Scientist: The target is a bacterial peptide deformylase: MNLKILIGTKNKTLRTPSEPIRKTDSKIKKLIKDMDETIYAQNGVGLAAPQVGTNLRLILARLNSNTDSEVLVHLINPEIVYFSKETVEEEEGCLSVPKRWGLVNRSKEIIVRFITPKNQPQTLKLEGLNARIVQHEIDHLDGILFTDKAKNIHEKKATEKETTI

The starting binder is a nanobody: QVQLQESGGGLVQAGGSLRLSCAASERTVSLNGMGWFRQAPGREREFLAQIIKLGGIKYYAESVKDRTTISRDNAKNTVYLEMNNLNADDTGIYFCAAILKASVPGPDDIDYWGQGTQVTVSS

How does it sit?

Colleague: The structures are models, so every binding effect is a prediction rather than a measurement. Numbering runs sequentially along each chain. The binder's Lys58 and Tyr60 pair backbone to backbone with the target's strand at Lys125 and Thr123. Its Ile57 rests against target Leu63, Leu126 and Asn130, and its Glu62 forms a salt bridge with target Arg113. All three CDRs touch the target's loop at Ser69.

Scientist: The first step puts tyrosine in place of Leu54, which lies against target Ser69, and leucine in place of Val104, which grazes target Val71 to Val73. Is the binder stickier?

Colleague: No, it is predicted to be less sticky. Leu104 meets target Val73, but Tyr54 loses Ser69, which may outweigh that gain.

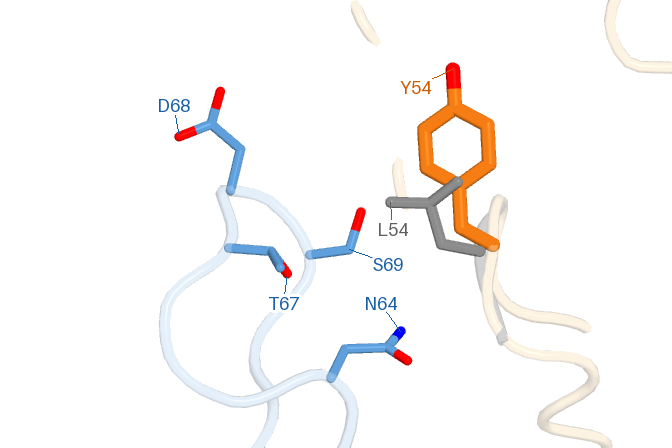
Tyrosine in place of Leu54 near target Asn64 and Ser69, with the old side chain gray, the new orange and the target blue. Here and below, any dashes link polar atoms that lie close in one sampled model; some don't hold up in repeat predictions, and the text doesn't count them.

Scientist: Should I prioritize histidine in place of Asn32, which hydrogen-bonds to target Ser69, with valine in place of Tyr59, which contacts target Leu124?

Colleague: No, predicted binding falls sharply. No reliable pose emerges, and either mutation could be responsible.

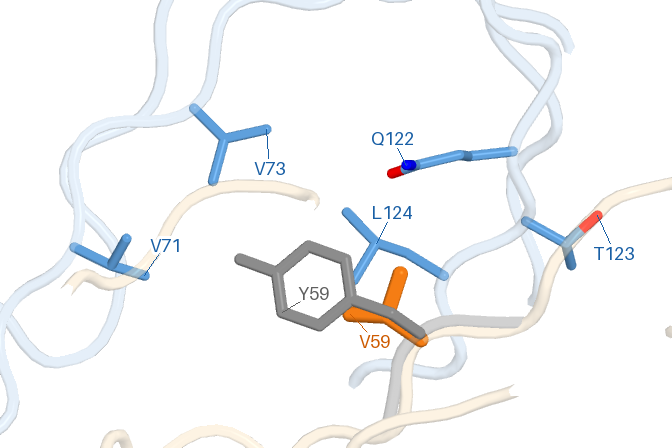
Valine in place of Tyr59, overlaid on the earlier pose, near target Gln122 to Leu124.

Scientist: Does binding improve or worsen with serine in place of Ile57, from that Leu63 and Leu126 patch, and leucine in place of Ala102, beside target Ser69?

Colleague: It worsens greatly in the prediction, leaving the pose uncertain. Serine probably covers those leucines poorly, and Leu102 may crowd the loop.

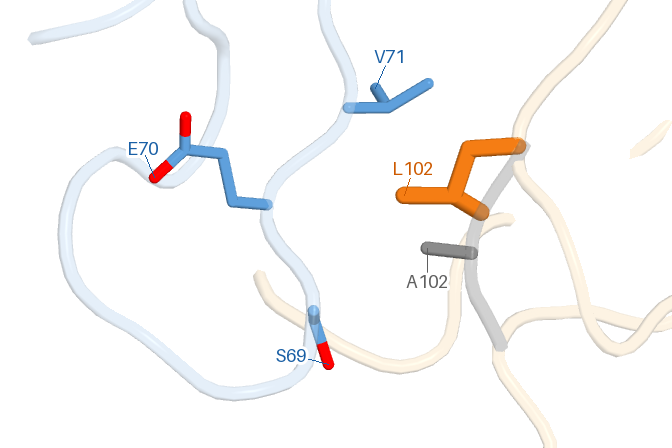
Leucine in place of Ala102, overlaid on the earlier pose, near target Ser69 to Val71.

Scientist: Is it stickier with valine in place of Ile52, which brushes target Asn64 and Ser69, and threonine in place of Lys58, which pairs with target Lys125?

Colleague: No, it is modelled as far less sticky, with no dependable pose. Threonine can make the same backbone bond, so the old contacts don't explain this.

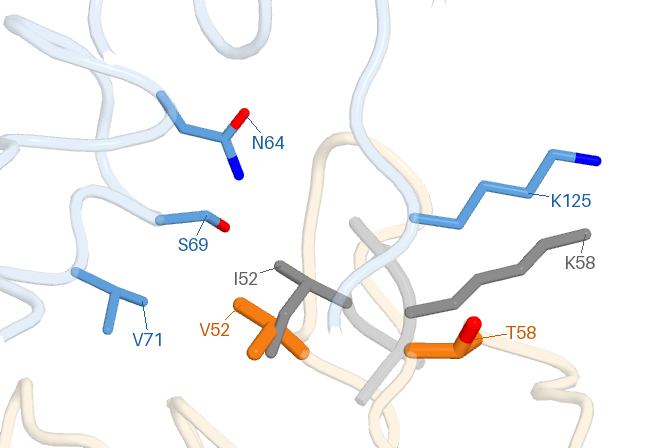
Threonine in place of Lys58 and valine in place of Ile52, with target Asn64, Ser69 and Lys125.

Scientist: Should I prioritize asparagine in place of Gly56, which skims target Lys125 to Glu127, with leucine in place of Tyr59, on target Leu124?

Colleague: No, expected binding falls. Leu59 adds contacts with target Phe114 and Gln122, but the binder's Ile57 loses target Asn130. Replacing the flexible glycine may shift CDR2, though its effect isn't isolated.

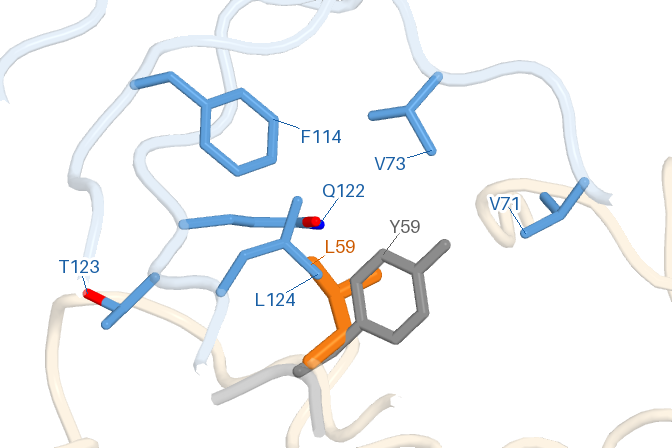
Leucine in place of Tyr59, with target Phe114, Gln122 and Leu124.

Scientist: Does histidine in place of Asn32 with tyrosine in place of Ala102 improve or worsen binding? Both original residues touch target Ser69.

Colleague: The pair is predicted to worsen it greatly, and the pose is unresolved. Two rings may be too much bulk beside that loop.

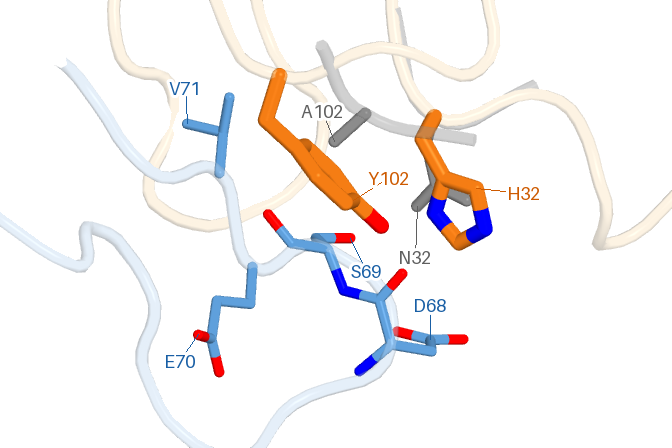
Tyrosine in place of Ala102 and histidine in place of Asn32, overlaid on the earlier pose, near target Asp68 to Val71.

Scientist: Is it stickier with lysine in place of Leu54 and glutamate in place of Lys58? Their backbones bond to target Asn64 and Lys125, respectively.

Colleague: Yes, it is predicted to be stickier, and becomes the running best. Both backbone bonds survive. Lys54 keeps the Ser69 contact and forms a salt bridge with target Asp68, while Glu58 settles against Lys125. Better charge matching is a plausible reason, though neither mutation can take sole credit.

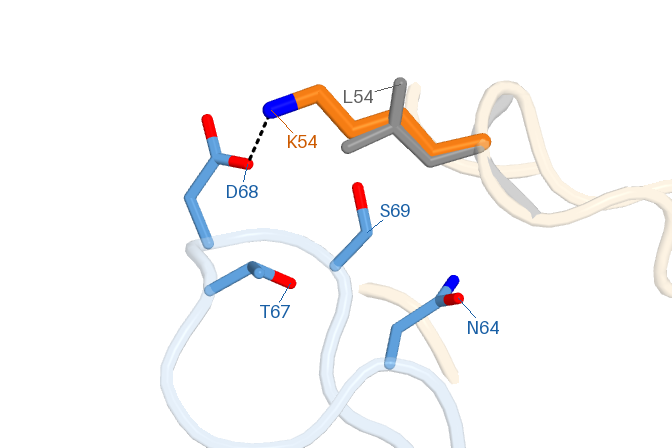
Lysine in place of Leu54, with target Asn64, Asp68 and Ser69.

Scientist: Building on that, should I prioritize valine in place of Ala102, at target Ser69, with arginine in place of Val104, near target Val71 to Val73?

Colleague: No, computed binding drops steeply, with no trustworthy pose. Valine may crowd the loop, or arginine's charge may suit that nonpolar strand badly.

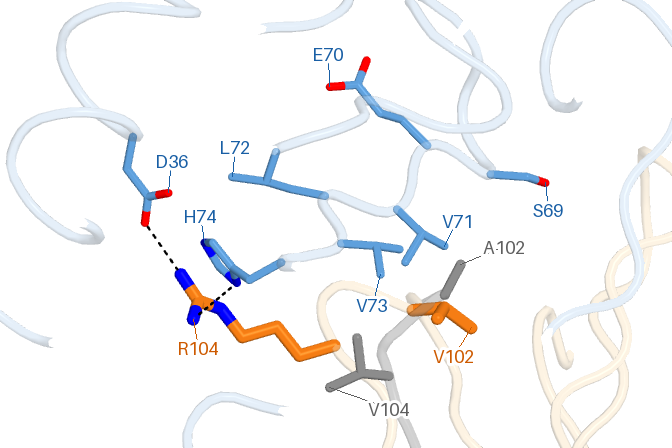
Valine in place of Ala102 and arginine in place of Val104, with target Ser69 to His74.

Scientist: Does leucine in place of Ile52, which lightly touches target Asn64 and Ser69, improve or worsen binding?

Colleague: It improves predicted binding and joins the running best. Leu52 only brushes target Asn64 and Val71, so contacts explain little. Moving the branch away from the backbone may help CDR2 settle.

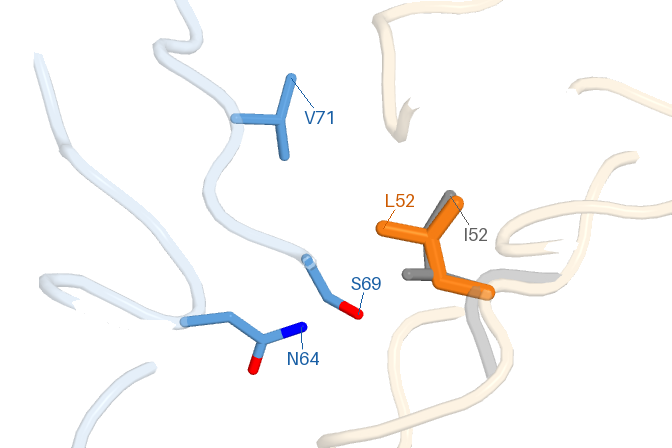
Leucine in place of Ile52, with target Asn64, Ser69 and Val71.

Scientist: Is it stickier with threonine in place of Tyr59, on target Leu124, and phenylalanine in place of Pro105, which grazes target Gln122?

Colleague: No, it is expected to be much less sticky, and its placement is uncertain. Losing proline could loosen CDR3, but Thr59 may also contribute.

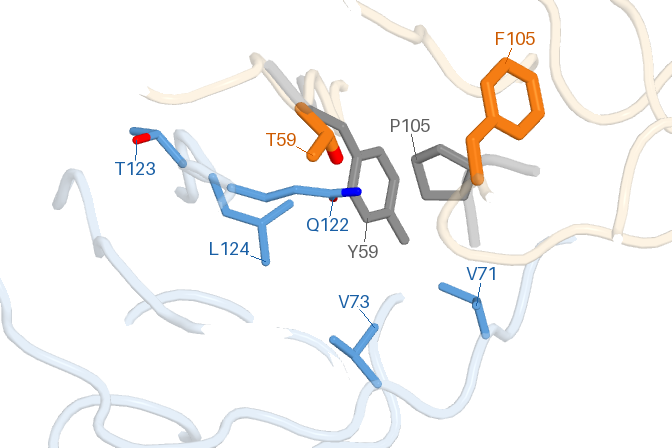
Threonine in place of Tyr59 and phenylalanine in place of Pro105, with target Gln122 to Leu124.

Scientist: Should I prioritize tyrosine in place of Gly55, close to target Asn64 and Asn130, with leucine in place of Gly56, close to target Lys125 to Glu127?

Colleague: No, predicted binding falls a long way. Tyr55 contacts Asn64, while Leu56 adds little. This turn may need backbone angles that come easily only to glycine.

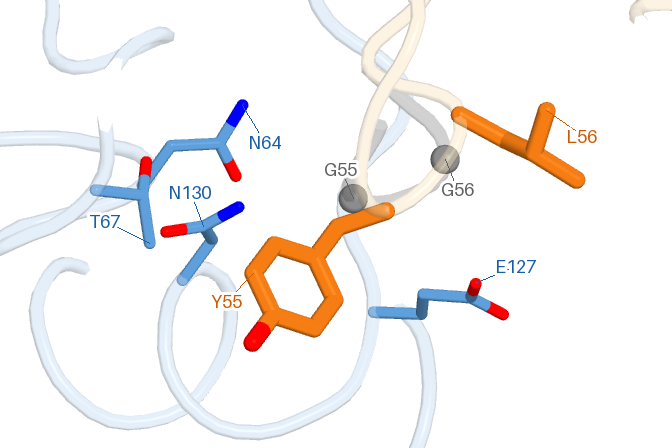
Tyrosine in place of Gly55 and leucine in place of Gly56, with target Asn64, Glu127 and Asn130.

Scientist: Does threonine in place of Ser103, which just reaches target Val71, improve or worsen binding?

Colleague: Neither; it looks neutral in the model, so Ser103 stays. Threonine touches Val71 just as lightly, suggesting its extra methyl has little to do.

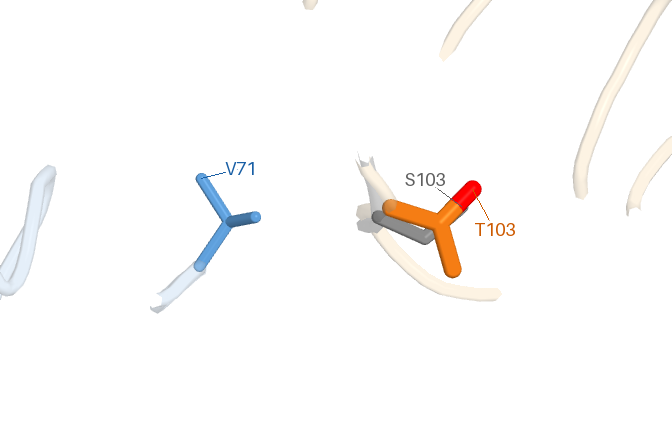
Threonine in place of Ser103, beside target Val71.

Scientist: Does arginine in place of Tyr59, against target Leu124, make the binder stickier?

Colleague: No, it is predicted to be far less sticky. Arg59 keeps Leu124 and even hydrogen-bonds to target Gln122. Holding a charge beside nonpolar residues may cost more than that bond repays.

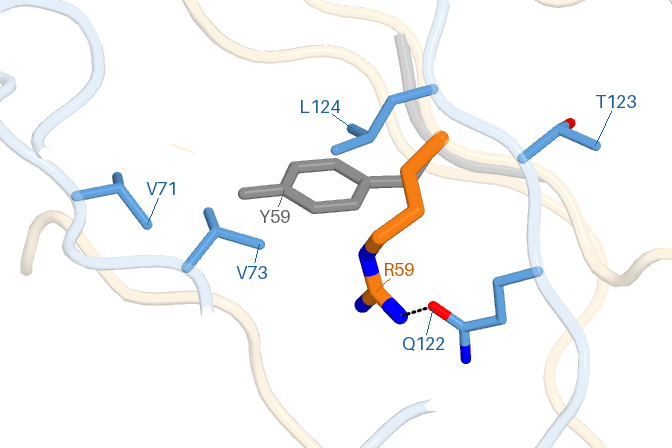
Arginine in place of Tyr59, with target Val71, Val73, Gln122 and Leu124.

Scientist: Should I prioritize serine in place of Asn32, which hydrogen-bonds to target Ser69, with phenylalanine in place of Lys53, which has no lasting target contact?

Colleague: Yes, predicted binding rises, and both enter the running best. Neither new residue steadily touches the target, and the binder's Lys54 trades its Asp68 salt bridge for contact with target Thr67. The gain may be indirect, through loop shape; the contacts don't account for it.

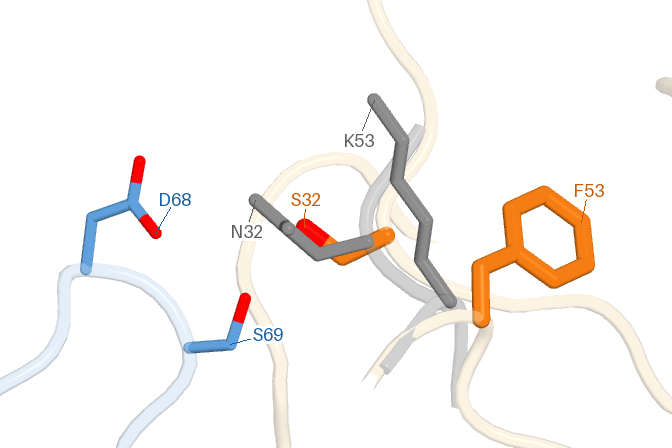
Serine in place of Asn32 and phenylalanine in place of Lys53, with target Asp68 and Ser69.

Scientist: Does threonine in place of Glu58, which pairs with and leans on target Lys125, improve or worsen binding?

Colleague: Neither, by prediction, so Glu58 stays. Thr58 keeps the backbone bond but loses the packing. The binder's Gly55 gains a backbone bond to target Asn130, while Lys54 loses Thr67. Negative charge seems optional at 58, which points toward Val52 in the earlier pairing with Thr58, although the background differs.

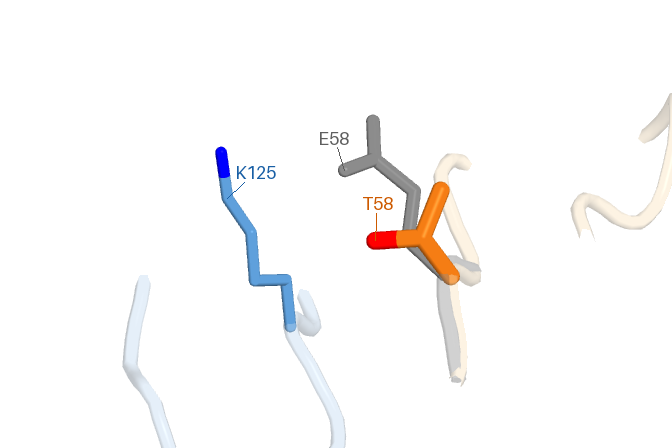
Threonine in place of Glu58, beside target Lys125.

Scientist: Is it stickier with serine in place of Tyr59, still resting on target Leu124?

Colleague: No, it is modelled as about equally sticky, and Tyr59 stays. Ser59 only grazes target Thr123 and Leu124, so the ring seems dispensable in this background. Arginine's penalty probably comes from what it introduces.

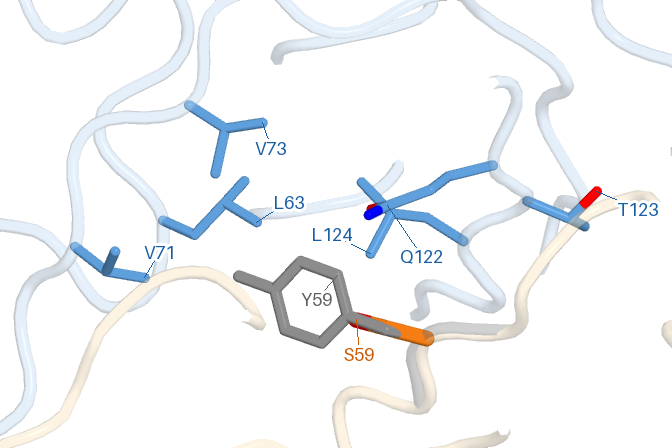
Serine in place of Tyr59, with target Thr123 and Leu124.

Scientist: Which design is best overall?

Colleague: The one carrying Ser32, Leu52, Phe53, Lys54 and Glu58, with a confidently modelled interface and far better predicted binding than the start: QVQLQESGGGLVQAGGSLRLSCAASERTVSLSGMGWFRQAPGREREFLAQILFKGGIEYYAESVKDRTTISRDNAKNTVYLEMNNLNADDTGIYFCAAILKASVPGPDDIDYWGQGTQVTVSS

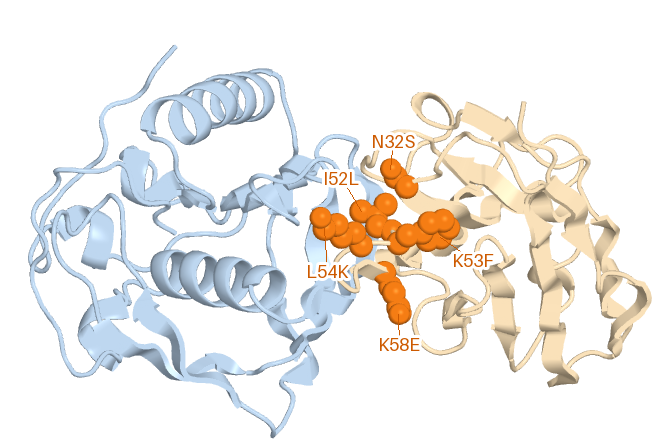
The final complex, target pale blue and binder pale orange, with side chains that differ from the start as orange spheres.

Scientist: What does this target want from a binder?

Colleague: The predictions favor backbone pairing from binder positions 58 and 60 to target Lys125 and Thr123, with glutamate or threonine at 58. Around that, they keep hydrophobic Ile57 on target Leu63 and Leu126, acidic Glu62 at target Arg113, and Lys65 against target Ile111 and Thr123, though the last two are never varied.

Toward the target's Asn64 to Ser69 loop, they favor leucine at 52, lysine at 54, small Ala102, and Ser32 together with Phe53. Position 59 accepts tyrosine or serine but disfavors arginine. They also argue against replacing Gly55 and Gly56, enlarging Ala102 or putting histidine at 32, with the caution that those mutations appear only in pairs.